User: I have a 63-residue minibinder against a lysozyme from Serratia. How does it sit on the target?

Target: MYQVLSENGFNFIKKSRRCCLSSYVNDEGEWAVGYGYNKNVGPGRTISELTALSLLQSDIMECEQRLNEIIMTPLAQYQFDAVLSLFYDVGPGVFGKRSGVEIWKSGNTSPMLTLINDAKLDDVSEYFSYWGVNSSKERLRLREEEKEIFLYGVYPL

Starting design: MSEEKKETLEEWKKEYRELRKAEPGYTPQDFLPYIHEKNGIKPSNLSTFIKDIKYVVEEVEKE

The predicted pose of the binder on its target:
């Protein structure tokens, strides 16, 4: 069954991130705008609130598509929402360049994805904390909130 | 903490220093998977592993 982000998940992603209507340089040194959209943005770009939401929805749809392709074991809605929030920030990974939720820099499948697909969900939650190491305080809090959503289905207000 | 764990953490500090020196822009997010794979970290040990790597990174970056 094709899973999509819930309204609670969408509201969590939105509330957990700044919305900047003028382009800015993010923590990775990339130009971004809106809720973190970073595809060919560049300096001096200004967008409307409606455009920021459209770009966020577009990014979320891409995340949904990829997660549905790689996750073979159905998740509870709150689990899917938490994984998507992490995936939105971290990405799938790139062989030889950087580790992510799908693949590690080595080319191996990430242990998080392997555990999900083996239905060993009790072992998954600490991988949210994994991605918070040496992050900003804001990102660390986000990873811990995602972990709480994954474990208990409780969305922070 | 055990003497064996202290030796492991010092070895990981040395590895992290060398990797940062060898690759400009090397990050903790590069180091975590590298050590995880090299040492065969199992899910039961993951929480301790995360804390240990955080400690290693913080100590080296204070230098």
């Amino acid at each position: 069954m094709y899973q999509v982000l819930s309204e609670n998940g969408f509201n969590f992603i939105k509330k957990s991130r700044r919305c900047c209507l003028s382009s800015y340089v993010n923590d990775e040194g990339e130009w971004a705008v809106g809720y973190g959209y970073n595809k060919n943005v560049g300096p001096g770009r200004t967008i409307s609130e409606l455009t920021a939401l459209s770009l966020l929805q577009s990014d979320i749809m891409e995340c949904e598509q990829r997660l549905n392709e790689i996750i073979m074991t159905p998740l509870a809605q709150y689990q899917f929402d938490a994984v998507l929030s992490l995936f939105y920030d971290v990405g799938p990974g790139v062989f030889g360049k950087r580790s992510g939720v799908e693949i590690w820099k080595s080319g191996n499948t990430s242990p998080m994805l392997t555990l999900i697909n083996d239905a060993k969900l009790d072992d998954v939650s600490e991988y949210f904390s994994y991605w918070g190491v040496n992050s900003s305080k804001e990102r660390l809090r986000l990873r811990e909130e995602e972990k709480e959503i994954f474990l208990y289905g409780v969305y922070p207000l | 903490m055990s003497e064996e764990k202290k030796e492991t953490l010092e070895e990981w500090k040395k590895e992290y220093r060398e990797l940062r020196k060898a690759e400009p822009g090397y990050t903790p997010q590069d180091f975590l998977p590298y050590i995880h794979e090299k040492n065969g970290i199992k899910p039961s040990n993951l929480s301790t592993f995360i804390k240990d790597i955080k400690y290693v990174v913080e100590e080296v970056e204070k230098e």

Reply: All structures and binding effects here are computed predictions, not measurements. Residues I number 99 or higher are the target's, and the rest are the binder's.

The binder's second helix lays L32 against Y130 and V133, and P33 against S99, W104 and Y130. H36 packs on W104 and P111 and hydrogen-bonds to Y127, while E37 reaches the loop at S106 and N108. The third helix places P43, L46 and I50 along the target's helical surface, including D123, E126, Y127 and Y130. E23 and D30 form salt bridges with K105.

User: L46 rests on E126 and Y127, and S47 grazes E126. Is the L46N, S47T variant worse at binding than the start?

Reply: Yes, it is predicted to be much worse. N46 hydrogen-bonds to Y127 and the D123 backbone, but L32 loses V133 and P33 loses Y130. The new polar bonds may not repay the lost hydrophobic packing. The start remains the working design.

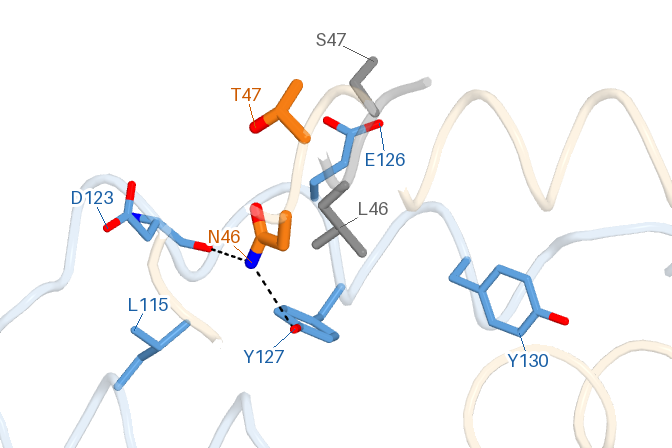
L46N and S47T near the target's D123, E126 and Y127, with old side chains gray, new ones orange and target residues blue. The close-ups each come from a single predicted structure, whose polar contacts are dashed; the text follows the consensus of the predictions, so the two can differ.

User: Q29 hydrogen-bonds to the V133 backbone, and L32 packs on Y130 and V133. Would Q29N with L32I be a gain or a loss?

Reply: A predicted gain, and this becomes the working design. N29 only brushes S99 and N134, I32 keeps both of leucine's partners, and S47 gains a hydrogen bond to E126. Isoleucine's branching may fit this hydrophobic patch better, though neither substitution is tested alone.

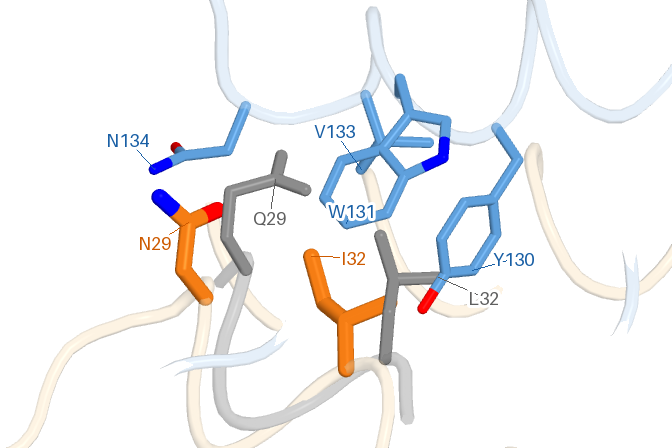
Q29N and L32I beside the target's Y130, W131, V133 and N134.

User: E37 lies on W104 and hydrogen-bonds to S106 and N108, while I50 touches S129, Y130 and V133. Are E37I and I50A likely to reinforce the interaction?

Reply: No, they likely undermine it severely, and no reliable bound arrangement emerges. Isoleucine cannot make glutamate's hydrogen bonds, and alanine covers less of Y130. Either could be responsible.

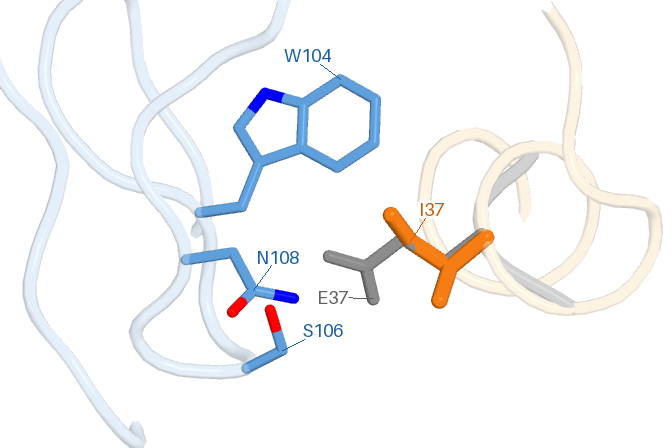
E37I overlaid on the earlier design's pose, by the target's W104, S106 and N108.

User: P33 sits against S99 and W104, near E37's bonds to the loop. Does P33E with E37S do anything to binding?

Reply: Yes, it is predicted to weaken it greatly, leaving the binder's placement uncertain. Serine is probably too short to bridge S106 and N108, and a charge replaces the proline ring beside W104.

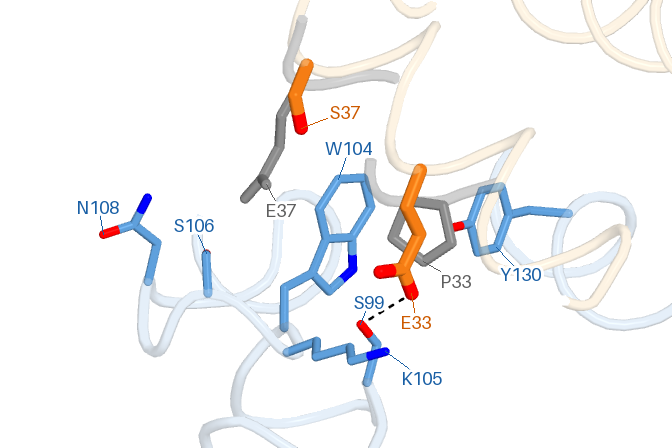
P33E and E37S with the target's S99, W104, S106 and N108.

User: P43 packs on L115 and D123, and S47 hydrogen-bonds to E126. Is the effect of P43R with S47L on affinity positive, negative or null?

Reply: Strongly negative, in the model. R43 forms a salt bridge with D123 but leaves L115 and approaches the like-charged K120. L47 touches E126 without a hydrogen bond. Repulsion and lost packing may outweigh the new bridge.

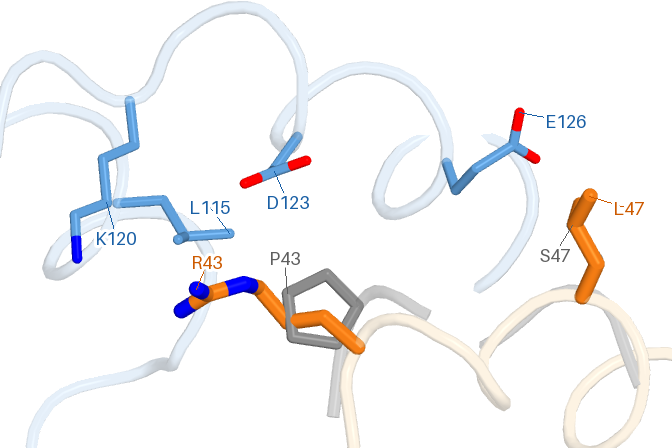
P43R and S47L among the target's L115, K120, D123 and E126.

User: N29 skims S99 and N134, and P33 rests on S99 and W104. Is the N29Q, P33E variant a stronger binder than the working design?

Reply: No, it is expected to be far weaker. Q29 makes only glancing contacts. E33 hydrogen-bonds to S99, S106 and the K105 backbone, yet H36 loses P111 and I50 loses S129. Accommodating glutamate may pull neighboring contacts out of place.

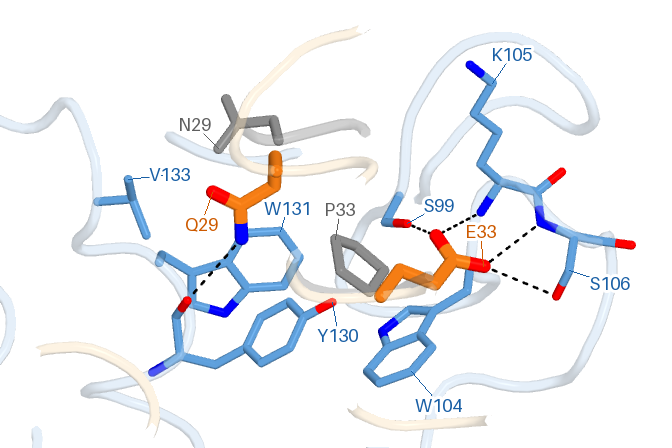
N29Q and P33E near the target's S99, W104, K105, S106 and Y130.

User: P43 contacts L115 and D123, and F49 leans on Y130. Does the P43A, F49L variant bind worse?

Reply: Yes, far worse by prediction. A43 keeps only D123, and L49 has no lasting target contact. Both smaller side chains seem to fall short of their hydrophobic partners.

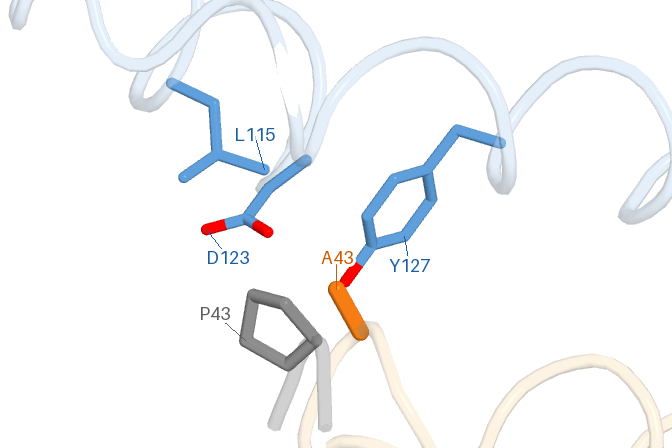
P43A beside the target's L115, D123 and Y127.

User: H36 packs on W104 and P111 and hydrogen-bonds to Y127, while I53 just reaches V133. Would H36L with I53V be a gain or a loss?

Reply: A large predicted loss, with no dependable docking. Leucine lacks histidine's flat ring and hydrogen-bonding nitrogens, which plausibly matters more than trimming the peripheral I53.

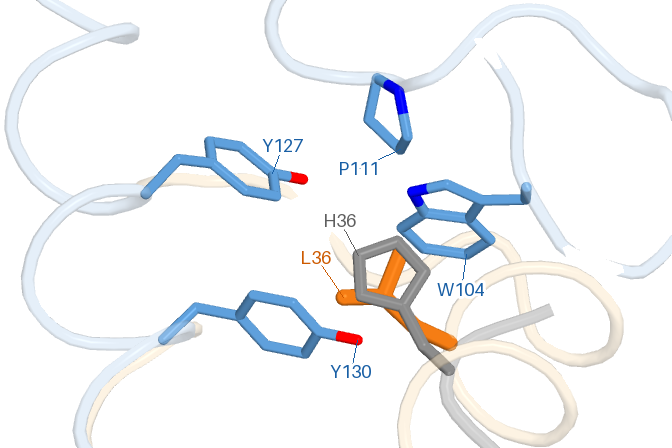
H36L among the target's W104, P111, Y127 and Y130.

User: P33 meets S99 and W104, and P43 meets L115 and D123. Are P33F and P43I likely to reinforce the interaction?

Reply: No, they likely undermine it. F33 adds Y130 and W131, but I43 loses L115, and H36 leaves P111 and switches its hydrogen bond from Y127 to Y130. The extra aromatic contact apparently does not offset the changes elsewhere.

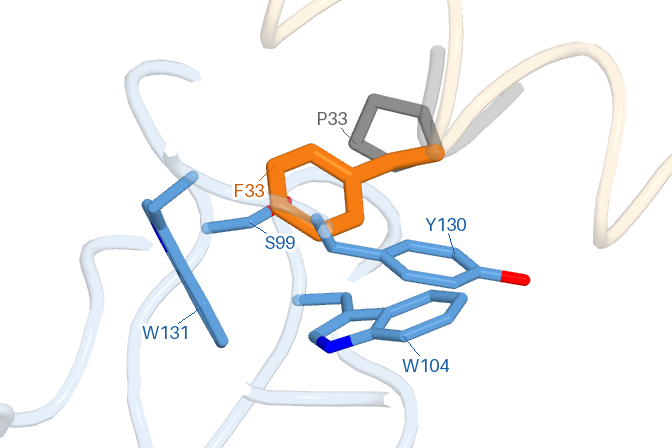
P33F against the target's S99, W104, Y130 and W131.

User: L46 lies on E126 and Y127, and S47 hydrogen-bonds to E126. Does L46A with S47K do anything to binding?

Reply: Yes, it is predicted to strengthen it, and this becomes the working design. A46 keeps Y127, and K47 packs on E126. N29 now touches W131 and hydrogen-bonds to the G132 backbone, though the D30–K105 and H36–Y127 bonds go. Alanine may let the helix settle closer, and lysine may suit the acidic surroundings even without a salt bridge. Their contributions cannot be separated.

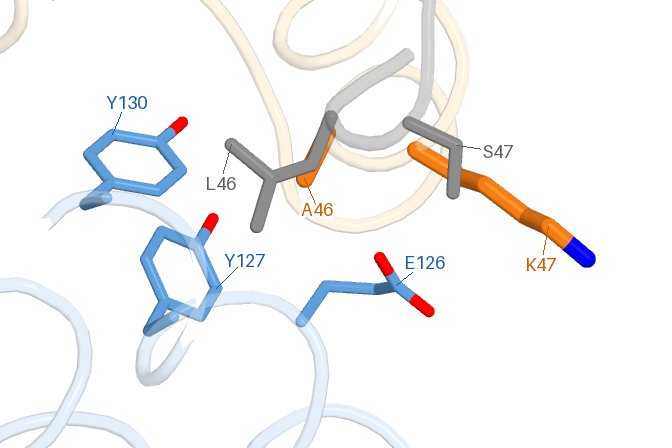
L46A and S47K facing the target's E126, Y127 and Y130.

User: I32 packs on Y130 and V133, and E61 on N134. Is the effect of I32L with E61Q on affinity positive, negative or null?

Reply: The computed effect is strongly negative. L32 loses V133, Q61 hardly reaches N134, N29 loses its G132 bond, and H36 loses its packing and hydrogen bond with Y130. This fits a preference for isoleucine at 32, although E61Q could share the blame.

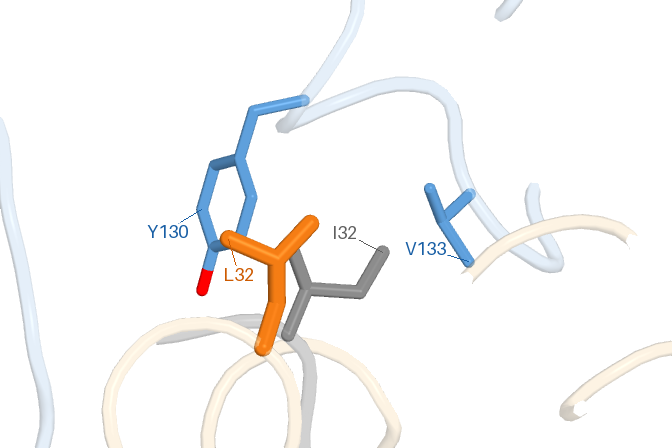
I32L beside the target's Y130 and V133.

User: I41 grazes Y130, and A46 touches Y127. Is the I41R, A46I variant a stronger binder?

Reply: No, it is modelled as much weaker. R41 finds no stable partner. I46 adds E126, but P43 comes away from L115 and D123, suggesting that bulk at 46 props up this end of the helix.

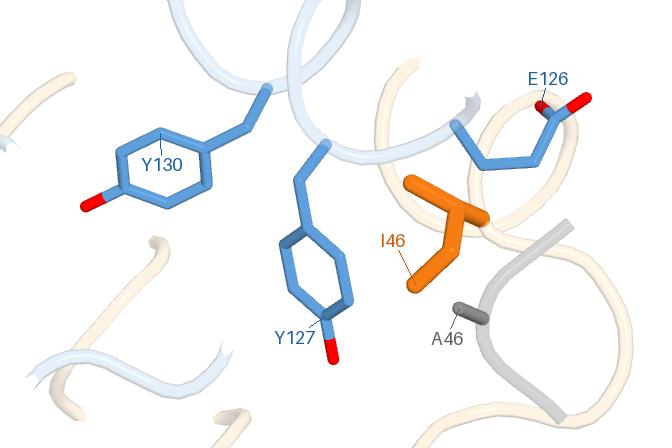
A46I against the target's E126, Y127 and Y130.

User: H36 now nestles among W104, P111, Y127 and Y130, hydrogen-bonding to Y130, and E37 holds S106 and N108. Does the H36Y, E37S variant bind worse?

Reply: Yes, it is predicted to be much worse, without a trustworthy bound structure. Tyrosine may be too large for histidine's niche, and serine too short for the loop.

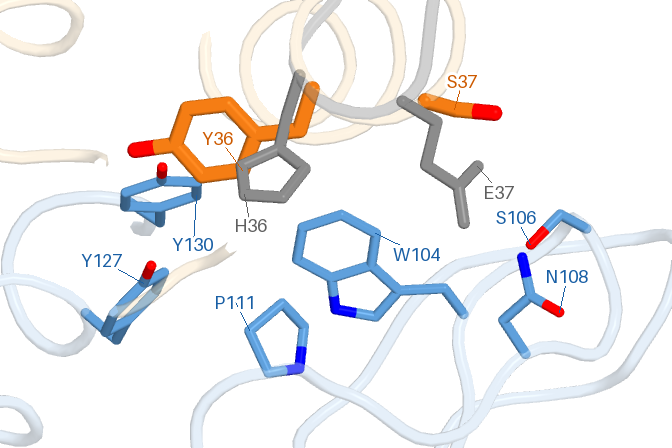
H36Y and E37S overlaid on the earlier design's pose, near the target's W104, S106, N108, Y127 and Y130.

User: A46 rests on Y127, and I50 on S129 and Y130. Would A46Y with I50T be a gain or a loss?

Reply: A heavy loss is expected, and the model cannot place the binder with confidence. Tyrosine probably crowds Y127, while threonine offers Y130 less hydrophobic surface.

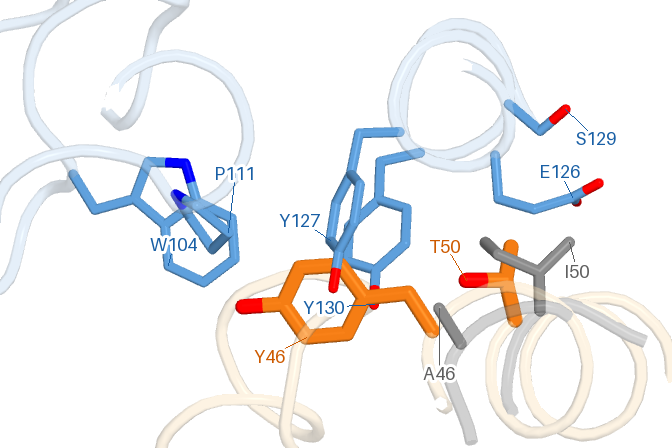
A46Y and I50T overlaid on the earlier design's pose, by the target's Y127, S129 and Y130.

User: N29 touches W131 and bonds to the G132 backbone, and P33 packs on S99 and W104. Are N29Q and P33F likely to reinforce the interaction?

Reply: No, they likely undermine it badly. Q29 bonds to the V133 backbone instead, and F33 again adds Y130 and W131, but A46 loses Y127 and E61 loses N134. The larger side chains may shift the third helix.

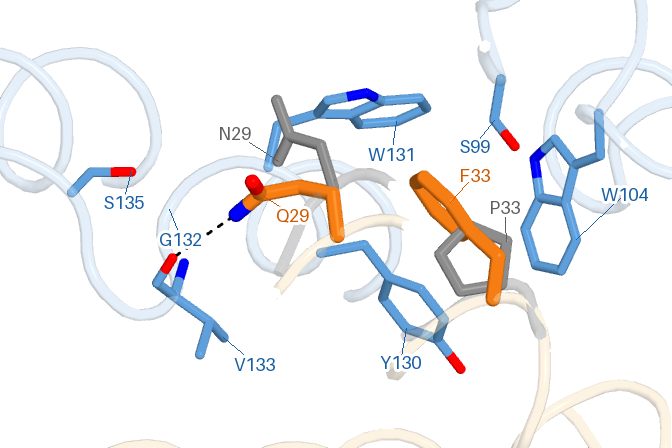
N29Q and P33F near the target's W104, Y130, W131, G132 and V133.

User: With A46 on Y127 and I50 on S129 and Y130, does A46R with I50Y do anything to binding?

Reply: Yes, it sharply weakens predicted binding, and no convincing complex forms. Both side chains are probably too large for this closely packed face.

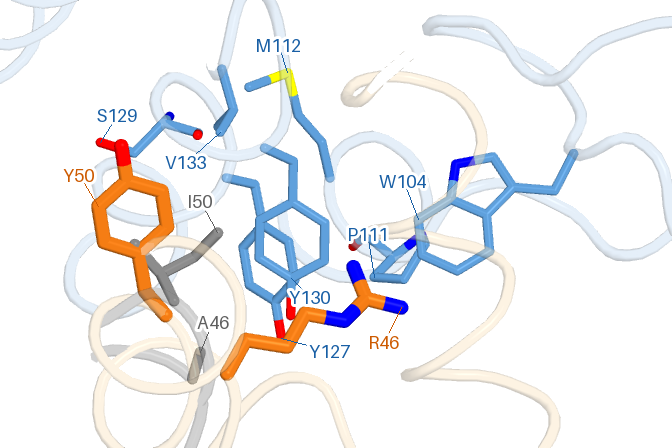
A46R and I50Y overlaid on the earlier design's pose, by the target's Y127, S129, Y130 and V133.

User: P43 packs on L115 and D123, and A46 on Y127. Is the effect of P43D with A46L on affinity positive, negative or null?

Reply: Strongly negative, by prediction. L46 reaches E126, Y127 and Y130, but D43 gives up proline's packing and puts a negative charge beside D123. That repulsion is a likely contributor.

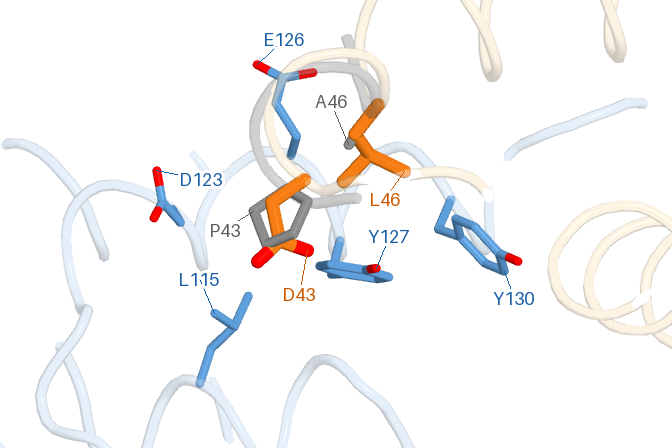
P43D and A46L near the target's L115, D123, E126, Y127 and Y130.

User: Which design is best overall?

Reply: The one carrying Q29N, L32I, L46A and S47K. It is predicted to bind far better than the start, with a confidently modelled interface.

Final design: MSEEKKETLEEWKKEYRELRKAEPGYTPNDFIPYIHEKNGIKPSNAKTFIKDIKYVVEEVEKE

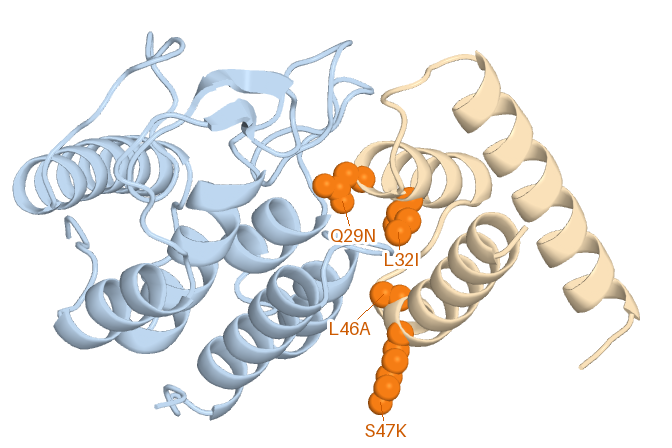
The final complex, with the target pale blue, the binder pale orange and side chains that differ from the start as orange spheres.

User: What does this target want from a binder?

Reply: The predictions favor close packing around the target's W104, Y127, Y130 and V133. On the binder, that means branched hydrophobic side chains at I32 and I50, an aromatic ring at F49, and compact prolines at 33 and 43. Polar groups are favored where they fit: H36 among the aromatic rings, E37 reaching S106 and N108, and the short N29 at the G132 backbone. A small A46 pairs well with K47 beside E126.

The predictions argue against bulk at 33, 36 and 46, shrinking E37 or I50, and either charge at 43, near K120 and D123. Extra contacts at one position often accompany losses elsewhere. Because every variant changes two residues, these single-position preferences remain inferences.